# Side-chain swaps in a minibinder against pyridoxamine 5'-phosphate oxidase

The target is pyridoxamine 5'-phosphate oxidase from Actinomycetota.

Target sequence: MPADLELLRRLALDEHGLATISTVRADGTVHSSVVNAGLIDDPVSGTPSVGFVARGDALKLRLLRTAGHATIVFRRGWNWAGAQGPVRIIGPDHPDPGFDQDRLPALLREVFRAATGTHDDWDEYDRVMAAERRAAVFIAAERLTGNG

Starting binder: SLREIFEAIMEETDHPYTEAMARNIFKVAMEEHEENGMSKEEATQLFVETMKDSKEDFDIDIDELLEELS

Predicted structure:
């Protein structure tokens, strides 16, 4: 694993998956929020990515779909690392021709675990994710930045 | 207190994402207090403000819940 990708993975784990995601609105202003994210390979391209699980009706999901590109940053004190790249969304309302939708529940569990998520009842997890029409979001780590 | 706020939130939700976020934000706040010299009051503020910044993804009205606890 490249050293800059190792830094990103290390900081993601040290901050328990807490990251700030930023994407551009249609009017040129920036939307930012905190998400629980982790390092994971894109299930279609295999590209190292930062992934998180978003509500199907979330504003950030609509903005990410429209912009197709995002920046996500992990920070621990004075150290930081970020990834900038294209966005892939896979969910019940966002089928991807390269992904078998029957595997979506397993993908959502995988992304959640990569973000340090845990749960006692994975069948319940699947039901909740489906009820909220949650989607997996992948930001390809094409441009890596940081002070490490 | 920080732990009391955290526990109240955990009692109000069974949602796996909300629980994971609250737990992880609580861990960061406690680490800042215990390891990095942040006062307990500052760590509580960090927890509360970060929960608010994440609220779009929660199943509960975090603003209303935090107001009730204040």
């Amino acid at each position: 694993m490249p050293a800059d990708l190792e830094l990103l993975r290390r900081l993601a784990l040290d901050e328990h998956g807490l990251a700030t995601i930023s994407t551009v609105r249609a009017d040129g202003t920036v939307h930012s929020s905190v998400v629980n994210a982790g390092l994971i390979d894109d299930p279609v391209s295999g590209t190292p990515s930062v992934g998180f699980v978003a509500r199907g009706d979330a504003l950030k999901l609509r903005l990410l779909r429209t912009a197709g590109h995002a920046t996500i940053v992990f920070r621990r004190g004075w150290n930081w690392a970020g990834a900038q790249g294209p966005v892939r969304i896979i969910g019940p309302d966002h089928p991807d021709p390269g992904f078998d939708q029957d595997r979506l529940p397993a993908l959502l569990r995988e992304v959640f675990r990569a973000a340090t998520g845990t749960h006692d009842d994975w069948d319940e997890y699947d039901r909740v994710m489906a009820a909220e029409r949650r989607a997996a979001v992948f930001i390809a780590a094409e441009r890596l930045t940081g002070n490490g | 207190s920080l732990r009391e706020i955290f526990e109240a939130i955990m009692e109000e939700t069974d949602h796996p994402y909300t629980e994971a976020m609250a737990r992880n934000i609580f861990k960061v706040a406690m680490e800042e207090h215990e390891e990095n010299g942040m006062s307990k009051e500052e760590a509580t503020q960090l927890f509360v403000e970060t929960m608010k910044d994440s609220k779009e993804d929660f199943d509960i009205d975090i603003d209303e819940l935090l107001e009730e606890l204040s």

All structures and binding effects here are a prediction model's presumably reasonable guesses, and none is measured.

## T18V, A20M and D57E

With T18V, A20M and D57E, the binder is predicted to bind better than the start. In its second helix, A20 meets only target F112, whereas methionine also reaches N36, A115, T116 and G117. In its third helix, the longer E57 keeps a salt bridge to target K60 and adds one to R134. Binder position 18 makes no lasting contact either way. Greater reach plausibly helps, though no swap is isolated. This candidate becomes the incumbent, the design on which further swaps are made.

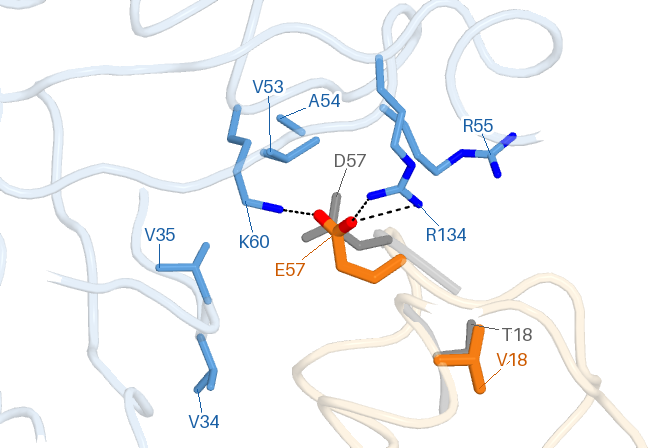
D57E and T18V near target K60 and R134, with old side chains gray, new ones orange and target residues blue. These views use one predicted model apiece and draw its polar contacts as dashes; the text follows the consensus of the predictions, so the two can differ.

## M21L and K27N

Computed binding goes down with M21L and K27N, and neither is kept. Binder M21 lies against target V35 and N36, but branched leucine retains only N36, suggesting that flexible methionine fits better. Binder position 27 touches target H16 before and after.

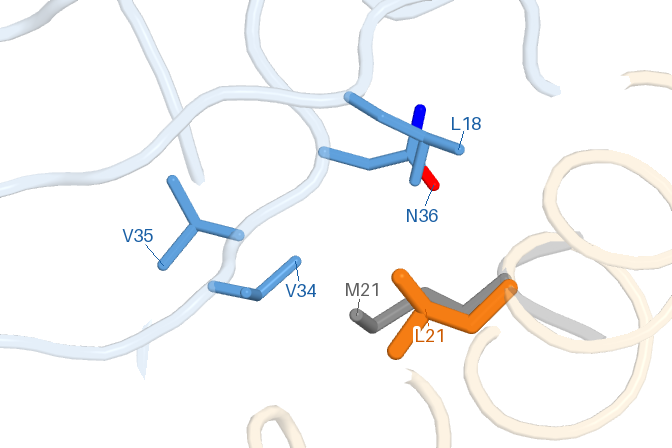
M21L beside target V34, V35 and N36.

## Y17G, D53H and E56V

Together, Y17G, D53H and E56V are predicted to be strongly deleterious. In the incumbent, Y17 rests against target V53, F112 and R134, D53 grazes target V34, and E56 pairs with target K60. Removing a large side chain and a complementary charge could explain the drop, but the model cannot place this candidate reliably, so its contacts are unknown.

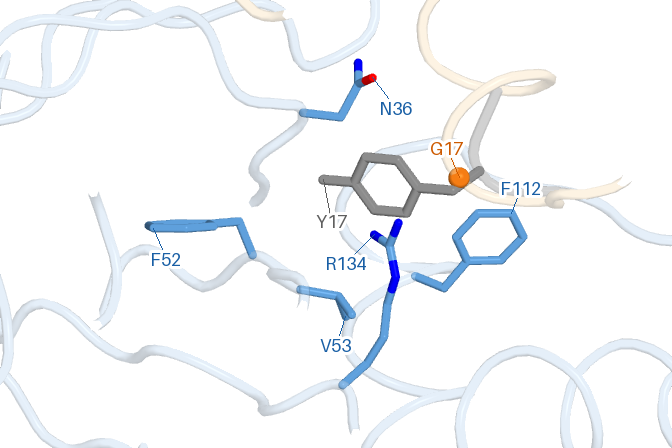
Y17G among target N36, V53, F112 and R134.

## P16W, M20I and N24T

The candidate carrying P16W, M20I and N24T is predicted to bind more weakly. Tryptophan adds a hydrogen bond to target H119 and contact with M129. However, isoleucine reaches only target F112, threonine loses asparagine's hydrogen bonds to target H16, N36 and T116, and binder H15 leaves target V128 and E132. These losses seem to outweigh the gains.

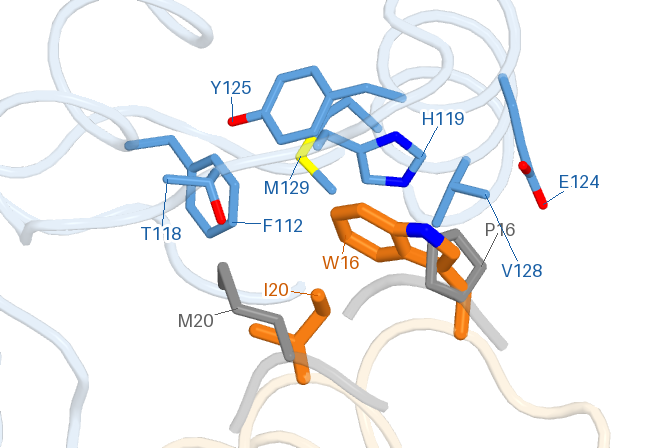
P16W and M20I near target F112, H119 and Y125, with the old binder overlaid on the new pose.

## H15K and P16T

Swapping in H15K and P16T lowers computed binding. Binder H15, in the loop before the second helix, lies against target V128 and hydrogen-bonds to E132; lysine finds no stable partner despite its positive charge. Binder P16 nestles against target H119, Y125 and V128, while threonine only brushes H119. The original rings probably match this patch better in shape.

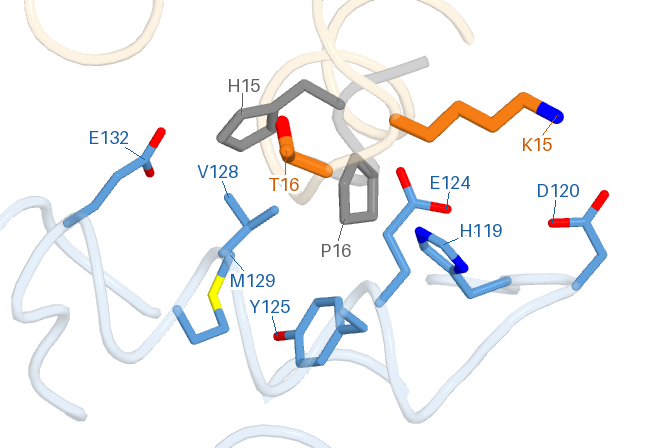
H15K and P16T near target H119, Y125, V128 and E132.

## E56Y and E57S

With E56Y and E57S, the binder is predicted to bind worse. Both glutamates form salt bridges with target K60, and binder E57 also pairs with target R134. Tyrosine merely skims target R55, and serine bonds to R134 through its own backbone. Lost charge pairing at this basic patch is the likely cost.

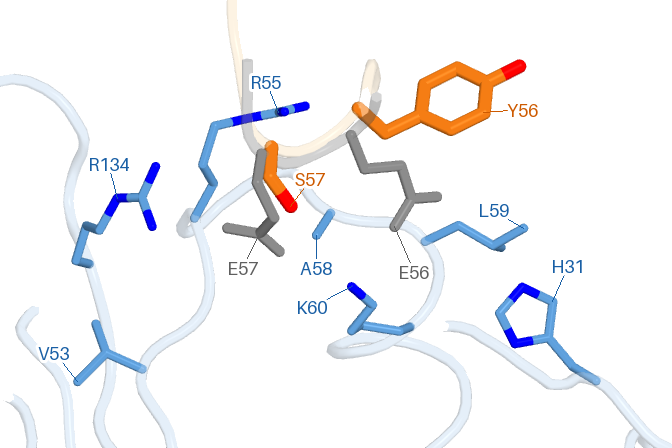
E56Y and E57S near target R55, K60 and R134.

## P16A and E31D

The pair P16A and E31D is predicted to be deleterious. Alanine gives up target V128 and picks up F112, while aspartate preserves glutamate's hydrogen bond to target H16 and salt bridge to R76. Shorter side chains may fit less snugly, but the contacts offer no clear explanation.

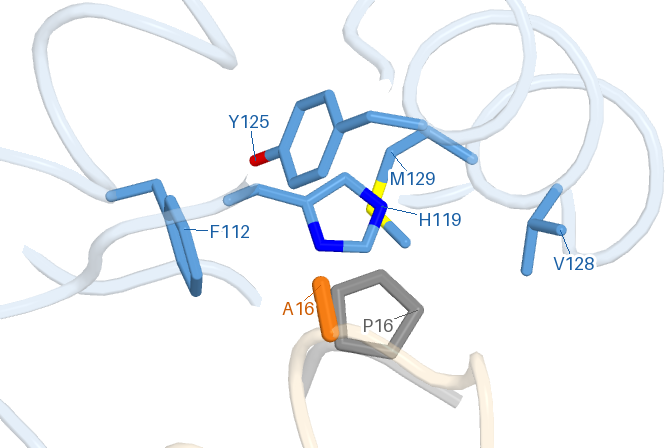
P16A beside target F112, H119, Y125 and V128.

## P16Q and E57Y

Computed binding falls sharply with P16Q and E57Y. No reliable bound arrangement emerges, so only the old contacts offer clues. The swaps remove the compact proline beside target Y125 and V128 and the acid that links target K60 and R134, possibly weakening both patches at once.

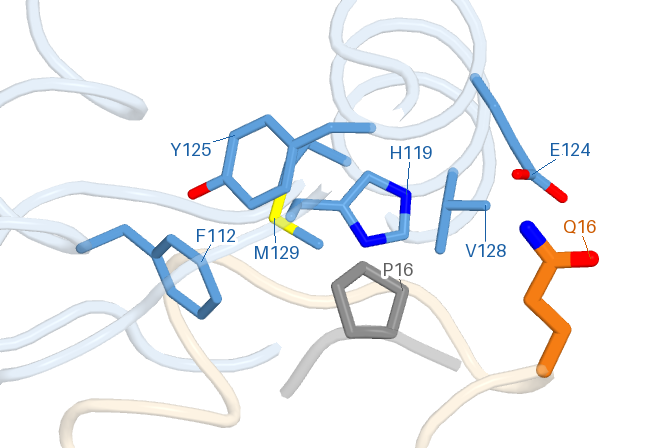
P16Q near target H119, Y125 and V128, with the candidate overlaid on the earlier design's pose.

## Y17M and K27S

Y17M with K27S is predicted to be about neutral, so the incumbent stays. Methionine cannot make tyrosine's hydrogen bonds to the target backbone at N36 and V53, but it keeps contact with V53, F112 and R134 and adds M129. Serine still touches target H16. Nonpolar contact therefore appears to matter more than hydrogen bonding at binder position 17.

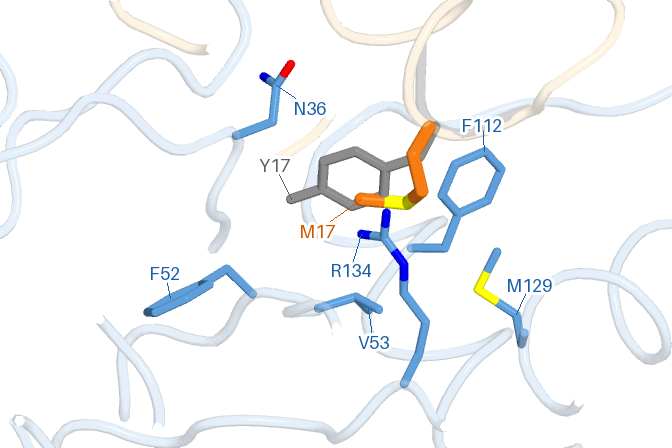
Y17M among target V53, F112, M129 and R134.

## Y17I and D59P

The candidate with Y17I and D59P is predicted to bind much more tightly and becomes the incumbent. Isoleucine forgoes tyrosine's hydrogen bonds and sits against target F112, M129 and R134. In a binder loop, proline meets target E132, where D59 had no lasting contact; removing a negative charge near that glutamate may help. Binder D53 also gains a backbone-to-backbone hydrogen bond with target V34, and binder E56 a hydrogen bond to target H31. Credit cannot be divided between the swaps.

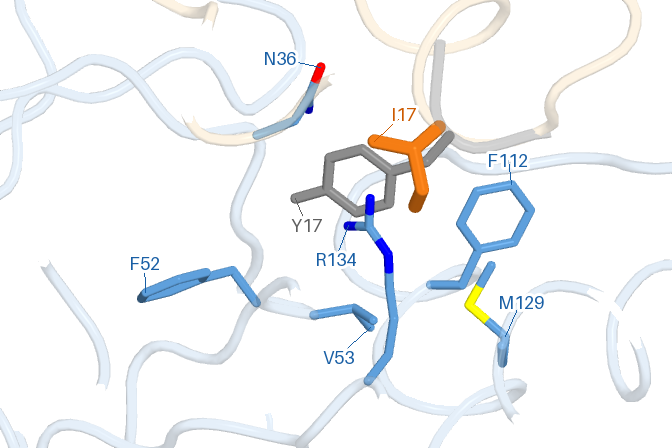
Y17I among target V53, F112, M129 and R134.

## P16I and M20F

P16I and M20F are predicted to make binding far worse, and the model finds no dependable placement. In the incumbent, P16 and M20 both lean on target F112, so bulkier replacements may crowd a space that is already filled.

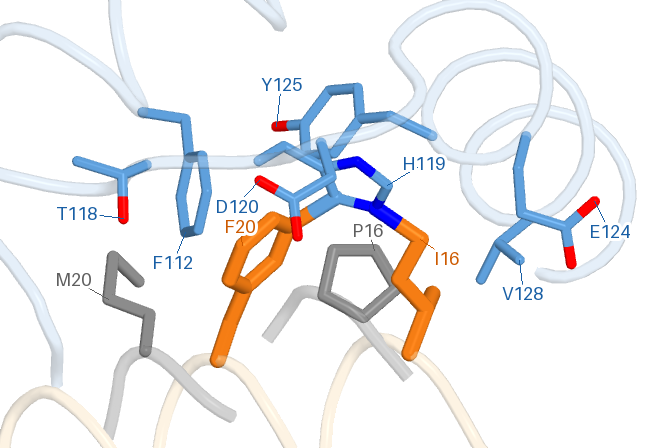
P16I and M20F near target F112, H119 and Y125.

## E32H and S54G

Computed binding goes up with E32H and S54G, and both pass into the incumbent. Binder position 32 has no persistent target contact in either form, and glycine touches target V34 less than serine does. A hydrogen bond from binder E57 to the backbone of target R55 appears, while one from binder F58 to R55 disappears. These small shifts leave the gain unexplained.

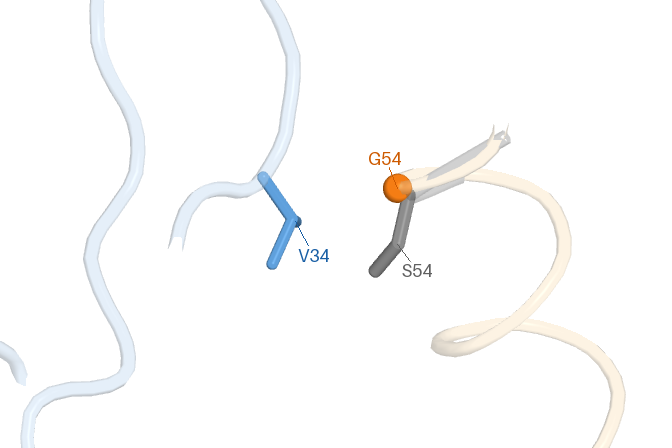
S54G beside target V34.

## D14N, K27L and K55L

Combining D14N, K27L and K55L is predicted to be strongly deleterious. Asparagine replaces a like-charge approach to target E124 with a hydrogen bond, binder L27 still meets target H16, and binder position 55 stays off the interface. Elsewhere, binder M21 loses target V34 and V35, hinting at a shifted fit, but contacts at the swapped sites do not account for the drop.

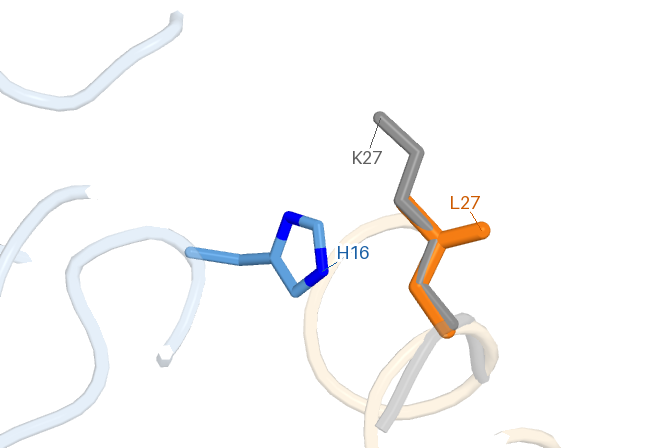
K27L beside target H16.

## E31R, E56Q and E57V

With E31R, E56Q and E57V, the binder is predicted to bind much more weakly. Arginine gains a salt bridge to target E15 but puts positive charge beside R76, the former partner of binder E31. Glutamine and valine give up the salt bridges to target K60 and R134. Poorer charge matching at both sites is a likely cause.

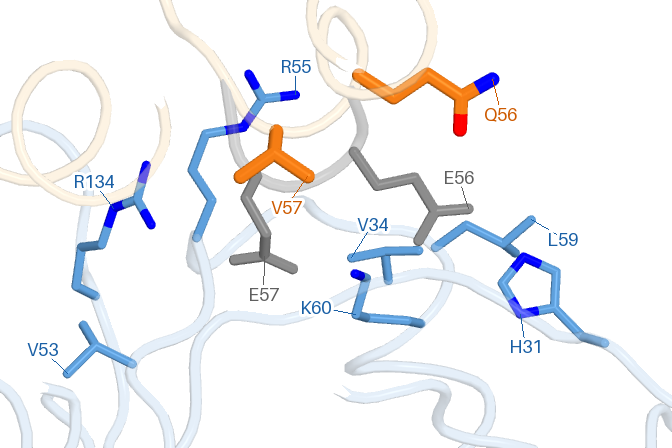
E56Q and E57V near target H31, R55, K60 and R134.

## K27L and F58E

Computed binding drops steeply with K27L and F58E. Leucine keeps contact with target H16, glutamate loses phenylalanine's light touch on target R55, and binder M21 and E57 both part from target V35. Both candidates containing K27L fare badly, but it is never tested alone and serine is tolerated there, so its role is uncertain.

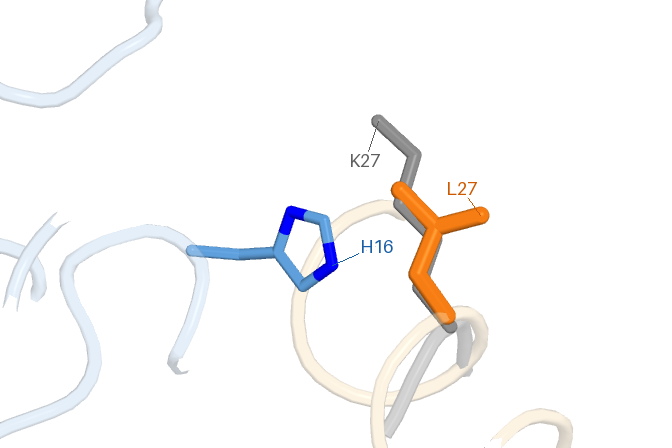
K27L next to target H16.

## P16G, V28K and E57I

The candidate with P16G, V28K and E57I is predicted to bind far worse and cannot be reliably positioned. Glycine removes the proline ring from target F112 and Y125, lysine brings charge where valine meets target E15 and nonpolar L18, and isoleucine cannot form salt bridges with target K60 or R134. Any of these could contribute.

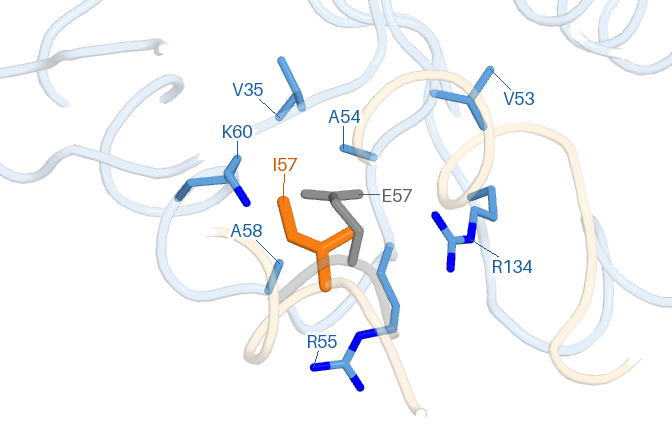
E57I near target R55, K60 and R134, with the candidate overlaid on the earlier design's pose.

## The final design and what the target favors

The best design carries Y17I, T18V, A20M, E32H, S54G, D57E and D59P. It is predicted to bind far better than the start, with a confidently modelled interface.

Final binder: SLREIFEAIMEETDHPIVEMMARNIFKVAMEHHEENGMSKEEATQLFVETMKDGKEEFPIDIDELLEELS

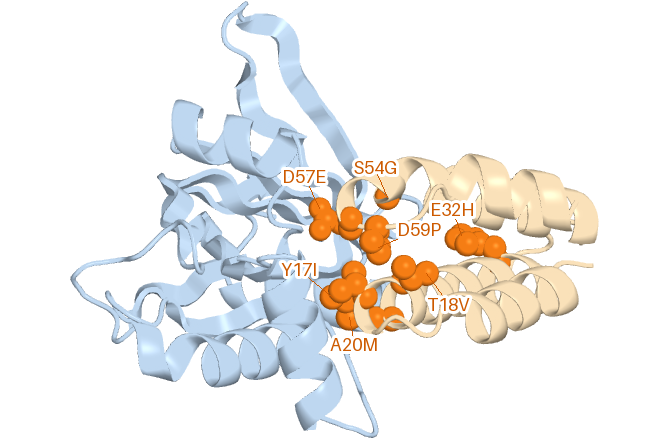
The final complex, with the target pale blue, the binder pale orange and side chains that differ from the start as orange spheres.

The predictions favor a largely nonpolar face on the binder's second helix. Compact P16 fits against target H119, Y125 and V128, aliphatic I17 and flexible M20 share target F112, M21 covers target V34 to N36, and I25 and V28 meet target L18. Polar binder residues supply hydrogen bonds: N24 to target H16, N36 and T116, and H15 to target E132, which binder P59 also touches.

They also favor glutamates facing the target's basic residues, with binder E31 at target R76, E56 at target K60, and E57 at target K60 and R134. Although every swap is tested in combination, the computed trends argue against removing these charges, replacing P16, stripping the side chain from position 17, or exchanging the methionines at 20 and 21 for branched or aromatic residues.